The target is a DUF6504 domain-containing protein from Propionibacteriales.

Target sequence: MRRYDEPIEVRSERLDTPSGDDVGPAQFVWRRRLWKVLEVENRWFETADWWTRPGDDLLAEAEVWRVVAMAGRSSLPGVYDLAHTTTATGEPDWRLRAVLD

Starting nanobody, numbered sequentially along the chain: QVQLVESGGGLVQAGGSLRLSCAASGFPIRDYAMAWFRRAPGKEREFVAAITKPGRNTFYTDSVKGRFTISRDHAKNTVSLQMNSLRPEDTAVYYCAAADYIGNIFDESKISYWGQGTRVTVSA

Computed backbone of the complex, before any changes:
Amino acid sequence: MRRYDEPIEVRSERLDTPSGDDVGPAQFVWRRRLWKVLEVENRWFETADWWTRPGDDLLAEAEVWRVVAMAGRSSLPGVYDLAHTTTATGEPDWRLRAVLD
Amino acid sequence: QVQLVESGGGLVQAGGSLRLSCAASGFPIRDYAMAWFRRAPGKEREFVAAITKPGRNTFYTDSVKGRFTISRDHAKNTVSLQMNSLRPEDTAVYYCAAADYIGNIFDESKISYWGQGTRVTVSA
């Protein structure tokens, strides 16, 4: 596992997940490449790191999506953890958190 | 005890079909990406096919696309390789493999479990 905390841009669409159809990360831009999400392996919630958001940290949860994705047809598939939180202004914030290996 | 056991190999004429099976014991395959590799005489082991944990995506080496189909059966705890339109160059020992993540299939040092292999011989 390689850990990251890099901002990504996400395009959401309806995805087939282990728990049924839901809206989730269908594509993301990371390091100037477009990644296509092929499938969702899992998703769960984590409590946001409290030392970065003191006070109201109990309301700040990350939704983590573990996905299979590729950066084009000639690349190899990989597994990525994409974390979704909401900023203080209510805006979505997506981060690439891990590359699984 | 964790084990992968392949079966279904044998001798077949070119143009024929075989179905390989890999039975897992000691662990549920639903927690792993599963794959088939093969080793032809005098050559290095090479990737053949892989299937993701959910089983919705499959990957094949170019020489077998359209001829081979990987599938998984969580109830039987097996992964299978249907091999159609077999050619003499498909002659090899076929190995079942399991990895924690699909990306690990493409780096043999990160594969968690290997089977012992089943021999497939395709005669001209």

All structures and outcomes here are computed predictions, and none has been measured in an assay.

The first design is Asn57Phe, in the binder's CDR2. Asn57 lies against target Leu38 and Glu39, hydrogen bonding to Glu39 and the Leu38 backbone. With this mutation, the binder's predicted hold loosens sharply. No reliable binding pose emerges, possibly because the ring is too bulky to fit beside this target strand.

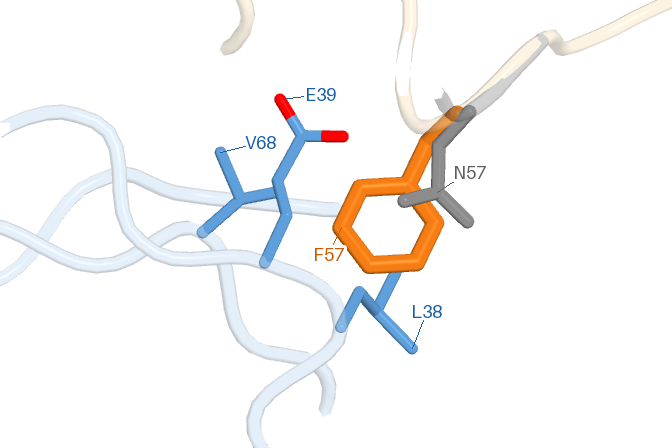
Asn57Phe overlaid on the parent's pose, with the old side chain gray, the new one orange, and target Leu38, Glu39 and Val68 blue. Here and below, any dashes link polar atoms that lie close in one sampled model; the discussion ignores those that don't recur across predictions.

Pro54Ala changes a CDR2 proline that rests on target Glu39 and Glu41. Following this mutation, the nanobody is predicted to bind far more weakly. It cannot be placed with confidence, and the contacts alone don't explain why.

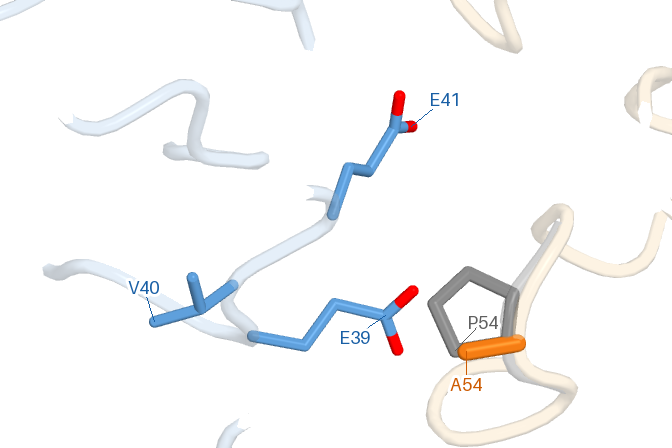
Pro54Ala overlaid on the parent's pose, with target Glu39, Val40 and Glu41.

Arg56Leu replaces the CDR2 arginine that forms a salt bridge with target Asp16. The computed outcome for binding is a steep decline. There is no dependable pose to inspect, but leucine cannot pair with a carboxylate, which is a likely cause.

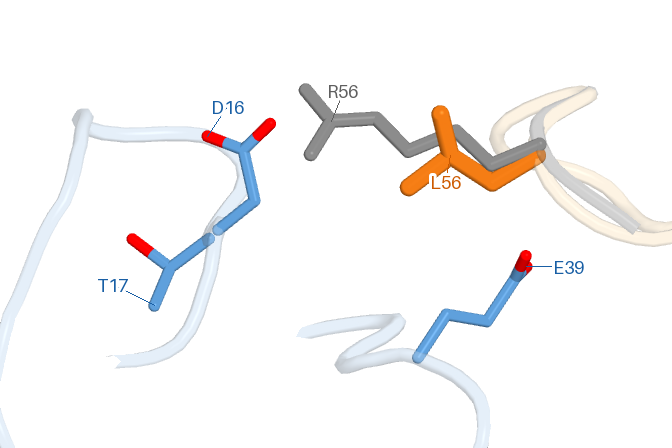
Arg56Leu overlaid on the parent's pose, with target Asp16, Thr17 and Glu39.

Next is Asn57Ala, at the asparagine that hydrogen bonds to target Leu38 and Glu39. The prediction is enhanced binding, and this design becomes the parent. Alanine only grazes those two residues, but binder Arg56 gains a backbone hydrogen bond to target Glu39, and binder Thr52 shifts its packing from target Glu39 to Val68. A smaller side chain may let the loop settle in a way that outweighs the lost bonds.

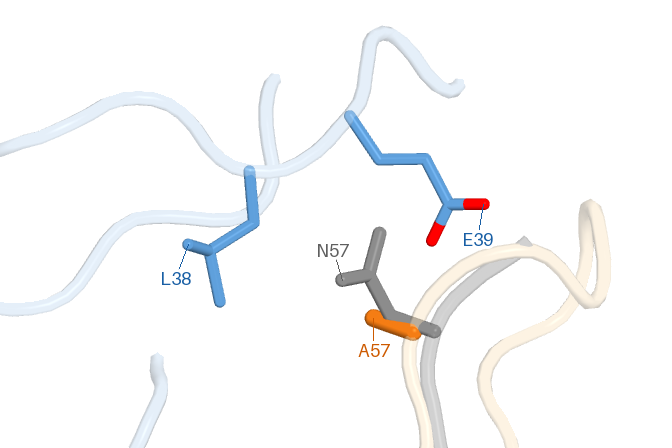
Asn57Ala beside target Leu38 and Glu39.

In CDR3, Phe106Ala removes a ring that sits on target loop residues Leu76 and Pro77. Where this mutation is made, modelled affinity slips. Alanine just brushes Leu76, and binder Lys53 loses its salt bridge to target Glu41. Reduced hydrophobic contact probably accounts for part of the drop.

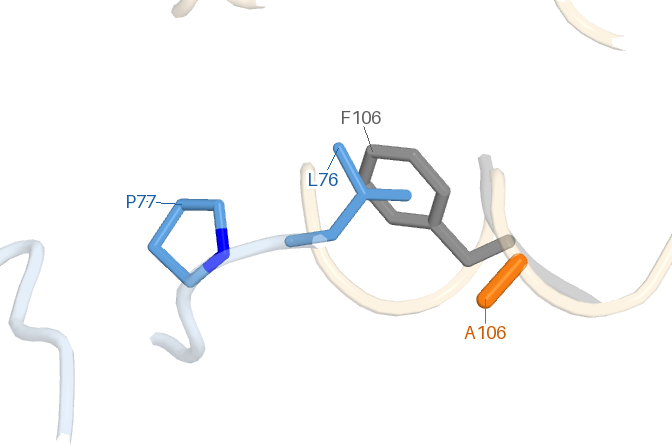
Phe106Ala beside target Leu76 and Pro77.

Lys53Tyr swaps out the CDR2 lysine that lies against target Glu41 and pairs with its charge. Grafting it onto the parent greatly loosens the predicted grip. The pose is uncertain, though the missing positive charge is a plausible reason.

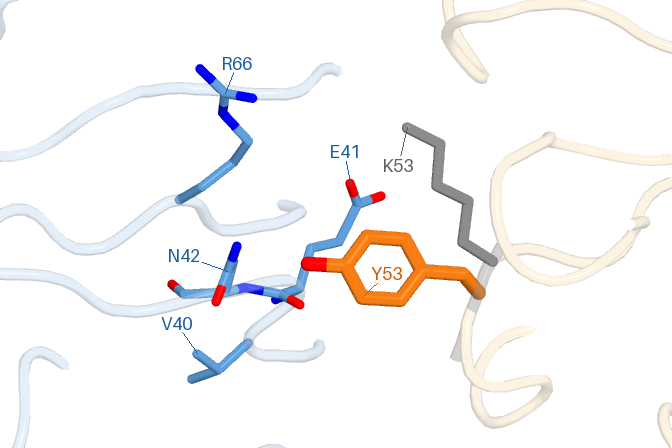
Lys53Tyr overlaid on the parent's pose, with target Val40, Glu41, Asn42 and Arg66.

Tyr101Leu alters the CDR3 tyrosine that contacts target Val79, Leu100 and Asp101. With leucine here, the modelled hold is much weaker. No convincing pose results, suggesting that hydrophobicity alone cannot replace the reach and flat face of the ring.

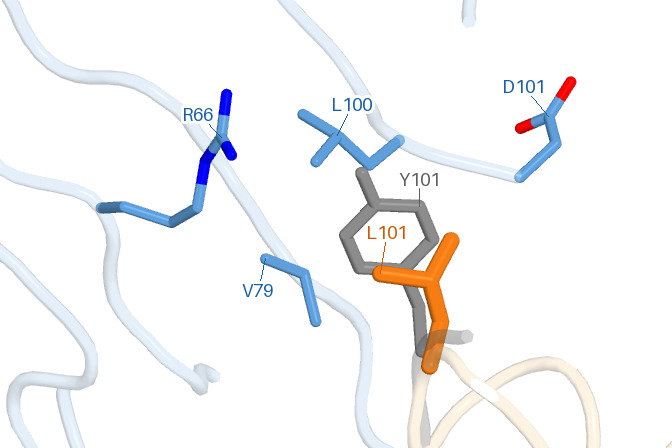
Tyr101Leu with target Arg66, Val79, Leu100 and Asp101.

Pro54Ala is now made in the parent carrying Ala57, where the proline still touches target Glu39 and Glu41. Following the mutation, the nanobody is predicted to bind far more strongly, and this design becomes the parent. Binder Ala54 and Lys53 both gain backbone hydrogen bonds to target Glu39, and Ala54 and Thr52 pack against it.

Unlike proline, alanine has a backbone NH to offer a carboxylate. The same mutation was harmful alongside Asn57, so the loop can probably exploit that NH only once position 57 is trimmed.

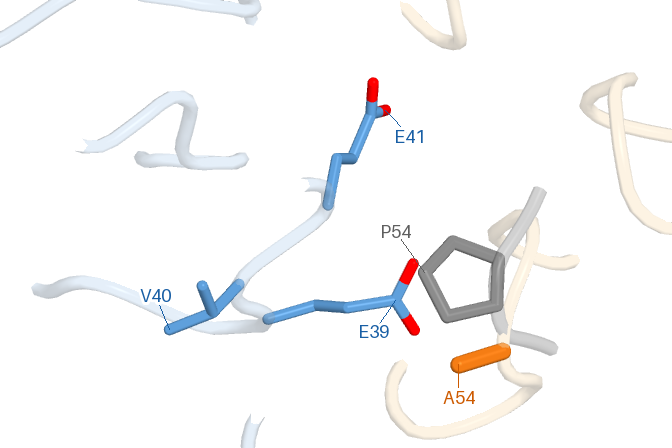
Pro54Ala beside target Glu39, Val40 and Glu41.

Lys53Tyr is made in this new parent, whose lysine has a backbone hydrogen bond to target Glu39 and a salt bridge to Glu41. The expected result is a large decline in binding. Tyrosine leans on target Glu41 and Val68 but makes neither polar interaction, and the added packing seems a poor substitute.

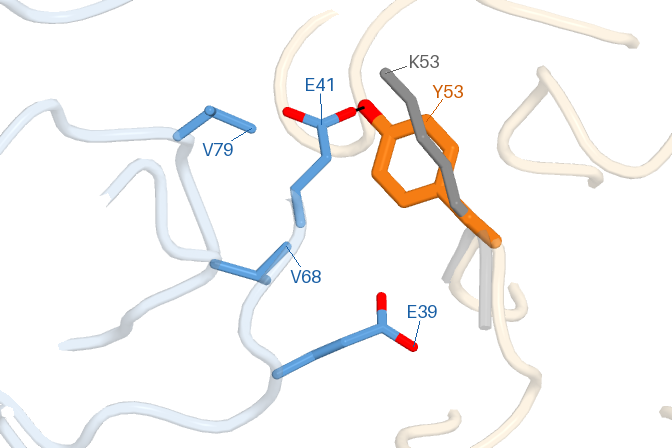
Lys53Tyr with target Glu39, Glu41, Val68 and Val79.

Tyr101Ser puts a small polar residue where the binder's ring meets target Val79, Leu100 and Asp101. The prediction is greatly reduced binding. Serine scarcely reaches Val79 and Asp101 and loses Leu100, so a hydroxyl without the ring appears insufficient.

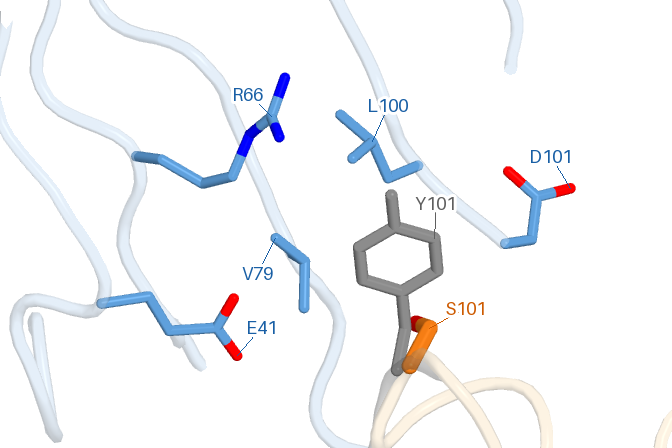
Tyr101Ser with target Glu41, Arg66, Val79, Leu100 and Asp101.

Ala57Tyr enlarges the binder alanine that now sits against target Leu38. Where tyrosine goes in, computed affinity falls steeply. It still contacts Leu38, but binder Phe59 comes off that residue and binder Thr52 comes off target Val68. The ring probably pushes its neighbours away from the surface.

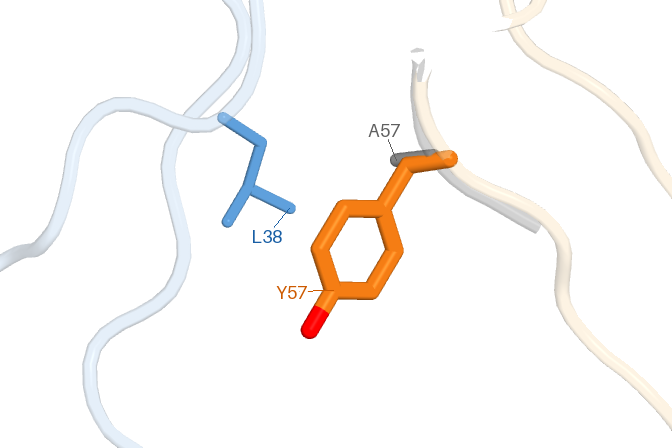
Ala57Tyr beside target Leu38.

Gly55Arg adds a side chain to a CDR2 glycine whose backbone hydrogen bonds to target Glu39. Putting it into the parent loosens the predicted grip. The backbone bond survives, and arginine makes no new contact despite the nearby acid. The contacts don't explain the loss, though the turn may prefer glycine's conformational freedom.

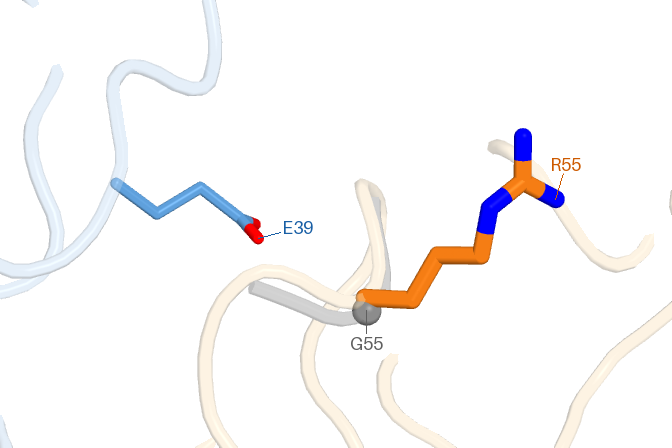
Gly55Arg beside target Glu39.

Ala57Met exchanges the methyl group touching target Leu38 for a long, flexible side chain. With this mutation, the modelled hold weakens dramatically. The binder has no trustworthy placement, which suggests that even flexible bulk is too much here.

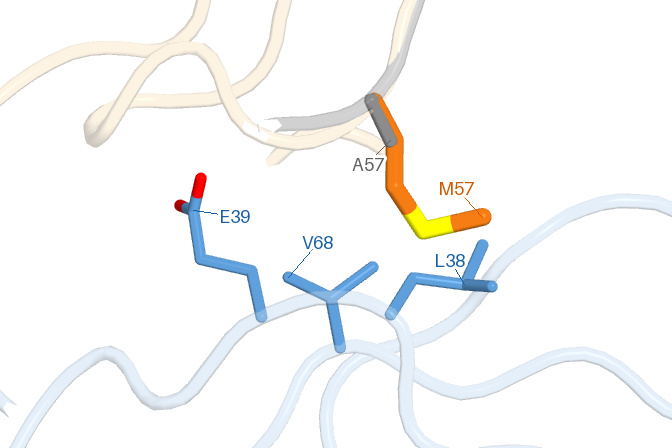
Ala57Met overlaid on the parent's pose, with target Leu38, Glu39 and Val68.

Gly55Glu places an acid at the glycine that bonds through its backbone to target Glu39. After this change, the nanobody is expected to bind much more weakly. The backbone bond again remains. Repulsion from Glu39 may add to the cost of losing glycine, which would explain why glutamate fares worse than arginine.

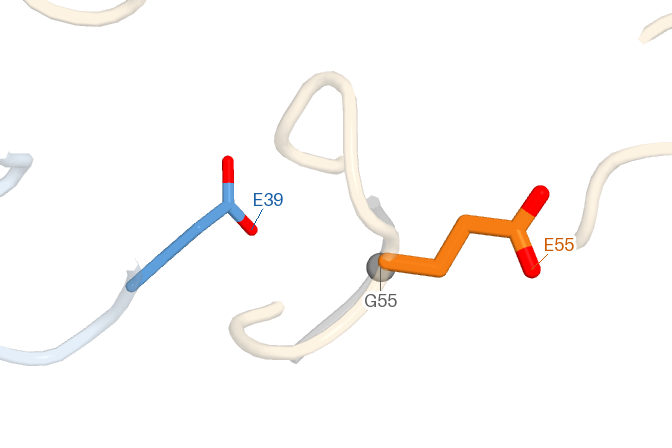
Gly55Glu beside target Glu39.

Ala57Gly removes the binder's methyl group next to target Leu38. The computed outcome is essentially no change in binding, and the parent keeps alanine. Glycine makes only faint contact with target Glu39, and binder Thr52 stops packing against that residue. Being small seems to matter more at position 57 than touching Leu38.

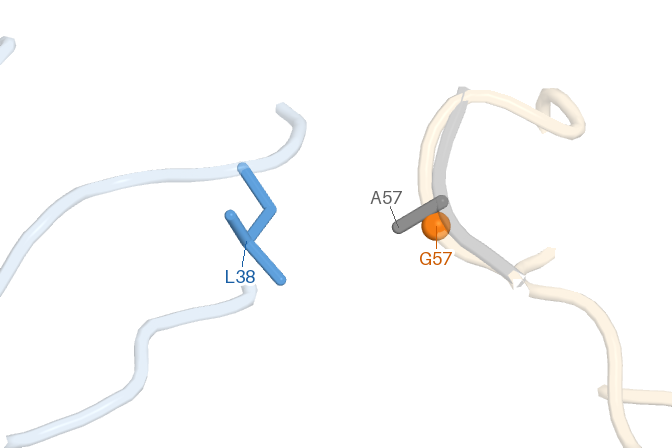
Ala57Gly beside target Leu38.

Thr52Lys changes the CDR2 threonine that hydrogen bonds to target Glu39 and nestles against it and Val68. The prediction is a severe reduction in binding. No clear pose is found. Lysine complements the acid's charge, but it is probably too long for the space threonine occupies.

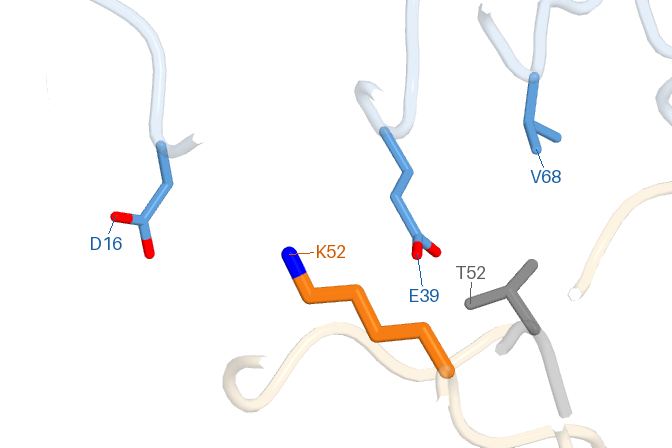
Thr52Lys overlaid on the parent's pose, with target Asp16, Glu39 and Val68.

Arg56Asn replaces the arginine that has a salt bridge to target Asp16, plus packing and a backbone hydrogen bond with Glu39. Where this swap is made, predicted affinity drops sharply. The pose is again unreliable. As with leucine, a shorter, neutral residue presumably cannot stand in for the charge pair.

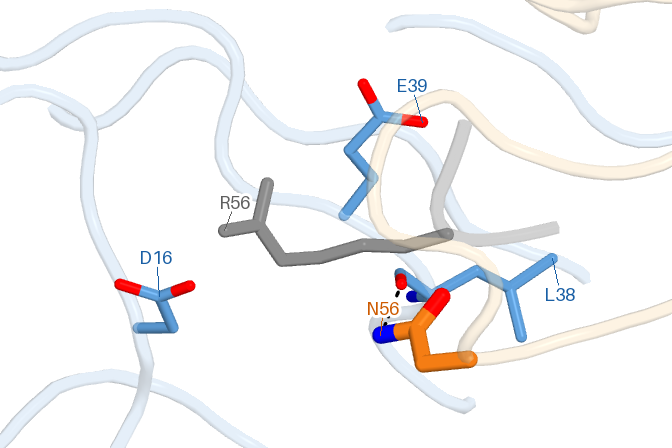
Arg56Asn overlaid on the parent's pose, with target Asp16, Leu38 and Glu39.

Tyr101Lys introduces a positive charge at the tyrosine spanning target Val79, Leu100 and Asp101. Grafted onto the parent, it greatly weakens the modelled grip. Lysine touches only Leu100 and forms no salt bridge with target Asp101, which also loses its contact with binder Asn104. This patch seems to need a broad ring more than an opposite charge.

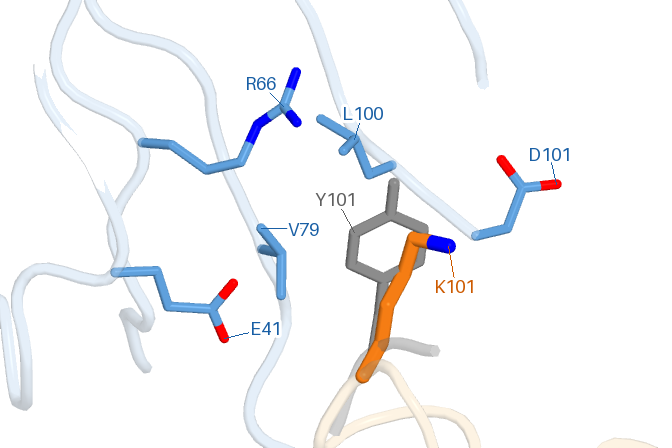
Tyr101Lys with target Glu41, Arg66, Val79, Leu100 and Asp101.

The best design overall carries Asn57Ala and Pro54Ala. It is predicted to bind far better than the starting nanobody, with a confidently modelled interface.

Final sequence: QVQLVESGGGLVQAGGSLRLSCAASGFPIRDYAMAWFRRAPGKEREFVAAITKAGRATFYTDSVKGRFTISRDHAKNTVSLQMNSLRPEDTAVYYCAAADYIGNIFDESKISYWGQGTRVTVSA

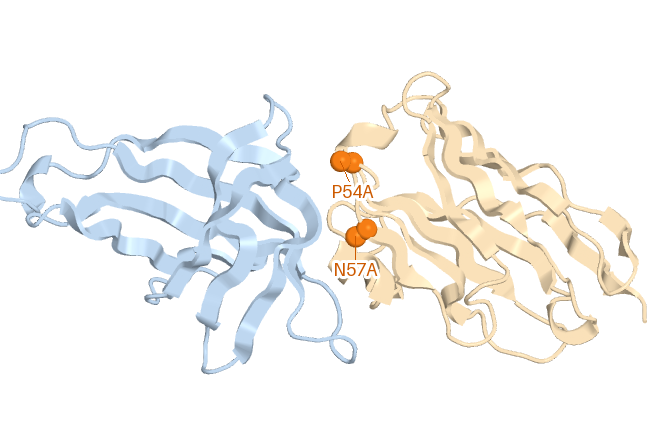
The whole final complex, with the target pale blue, the binder pale orange, and the Pro54Ala and Asn57Ala side chains as orange spheres.

For this target, the predictions favor a CDR2 that surrounds target Glu39 with hydrogen bonds, from binder Thr52 and the backbone of residues 53 to 56. That arrangement does best with glycine at 55, alanine or glycine at 57, and alanine at 54, which helps only after 57 is made small. On either side, binder Lys53 and Arg56 supply long, positive side chains for target Glu41 and Asp16.

The predictions also favor aromatic rings on the neighbouring hydrophobic surface: binder Tyr101 on target Val79 and Leu100, and binder Phe106 on target Leu76 and Pro77. Binder Phe59, Ile102 and Asn104 add packing, though their preferences are untested. The changes to avoid in the binder are bulk at 57, lysine at 52, a charged residue at 55 (especially an acid), loss of the charge at 53 or 56, and loss of the ring at 101 or 106.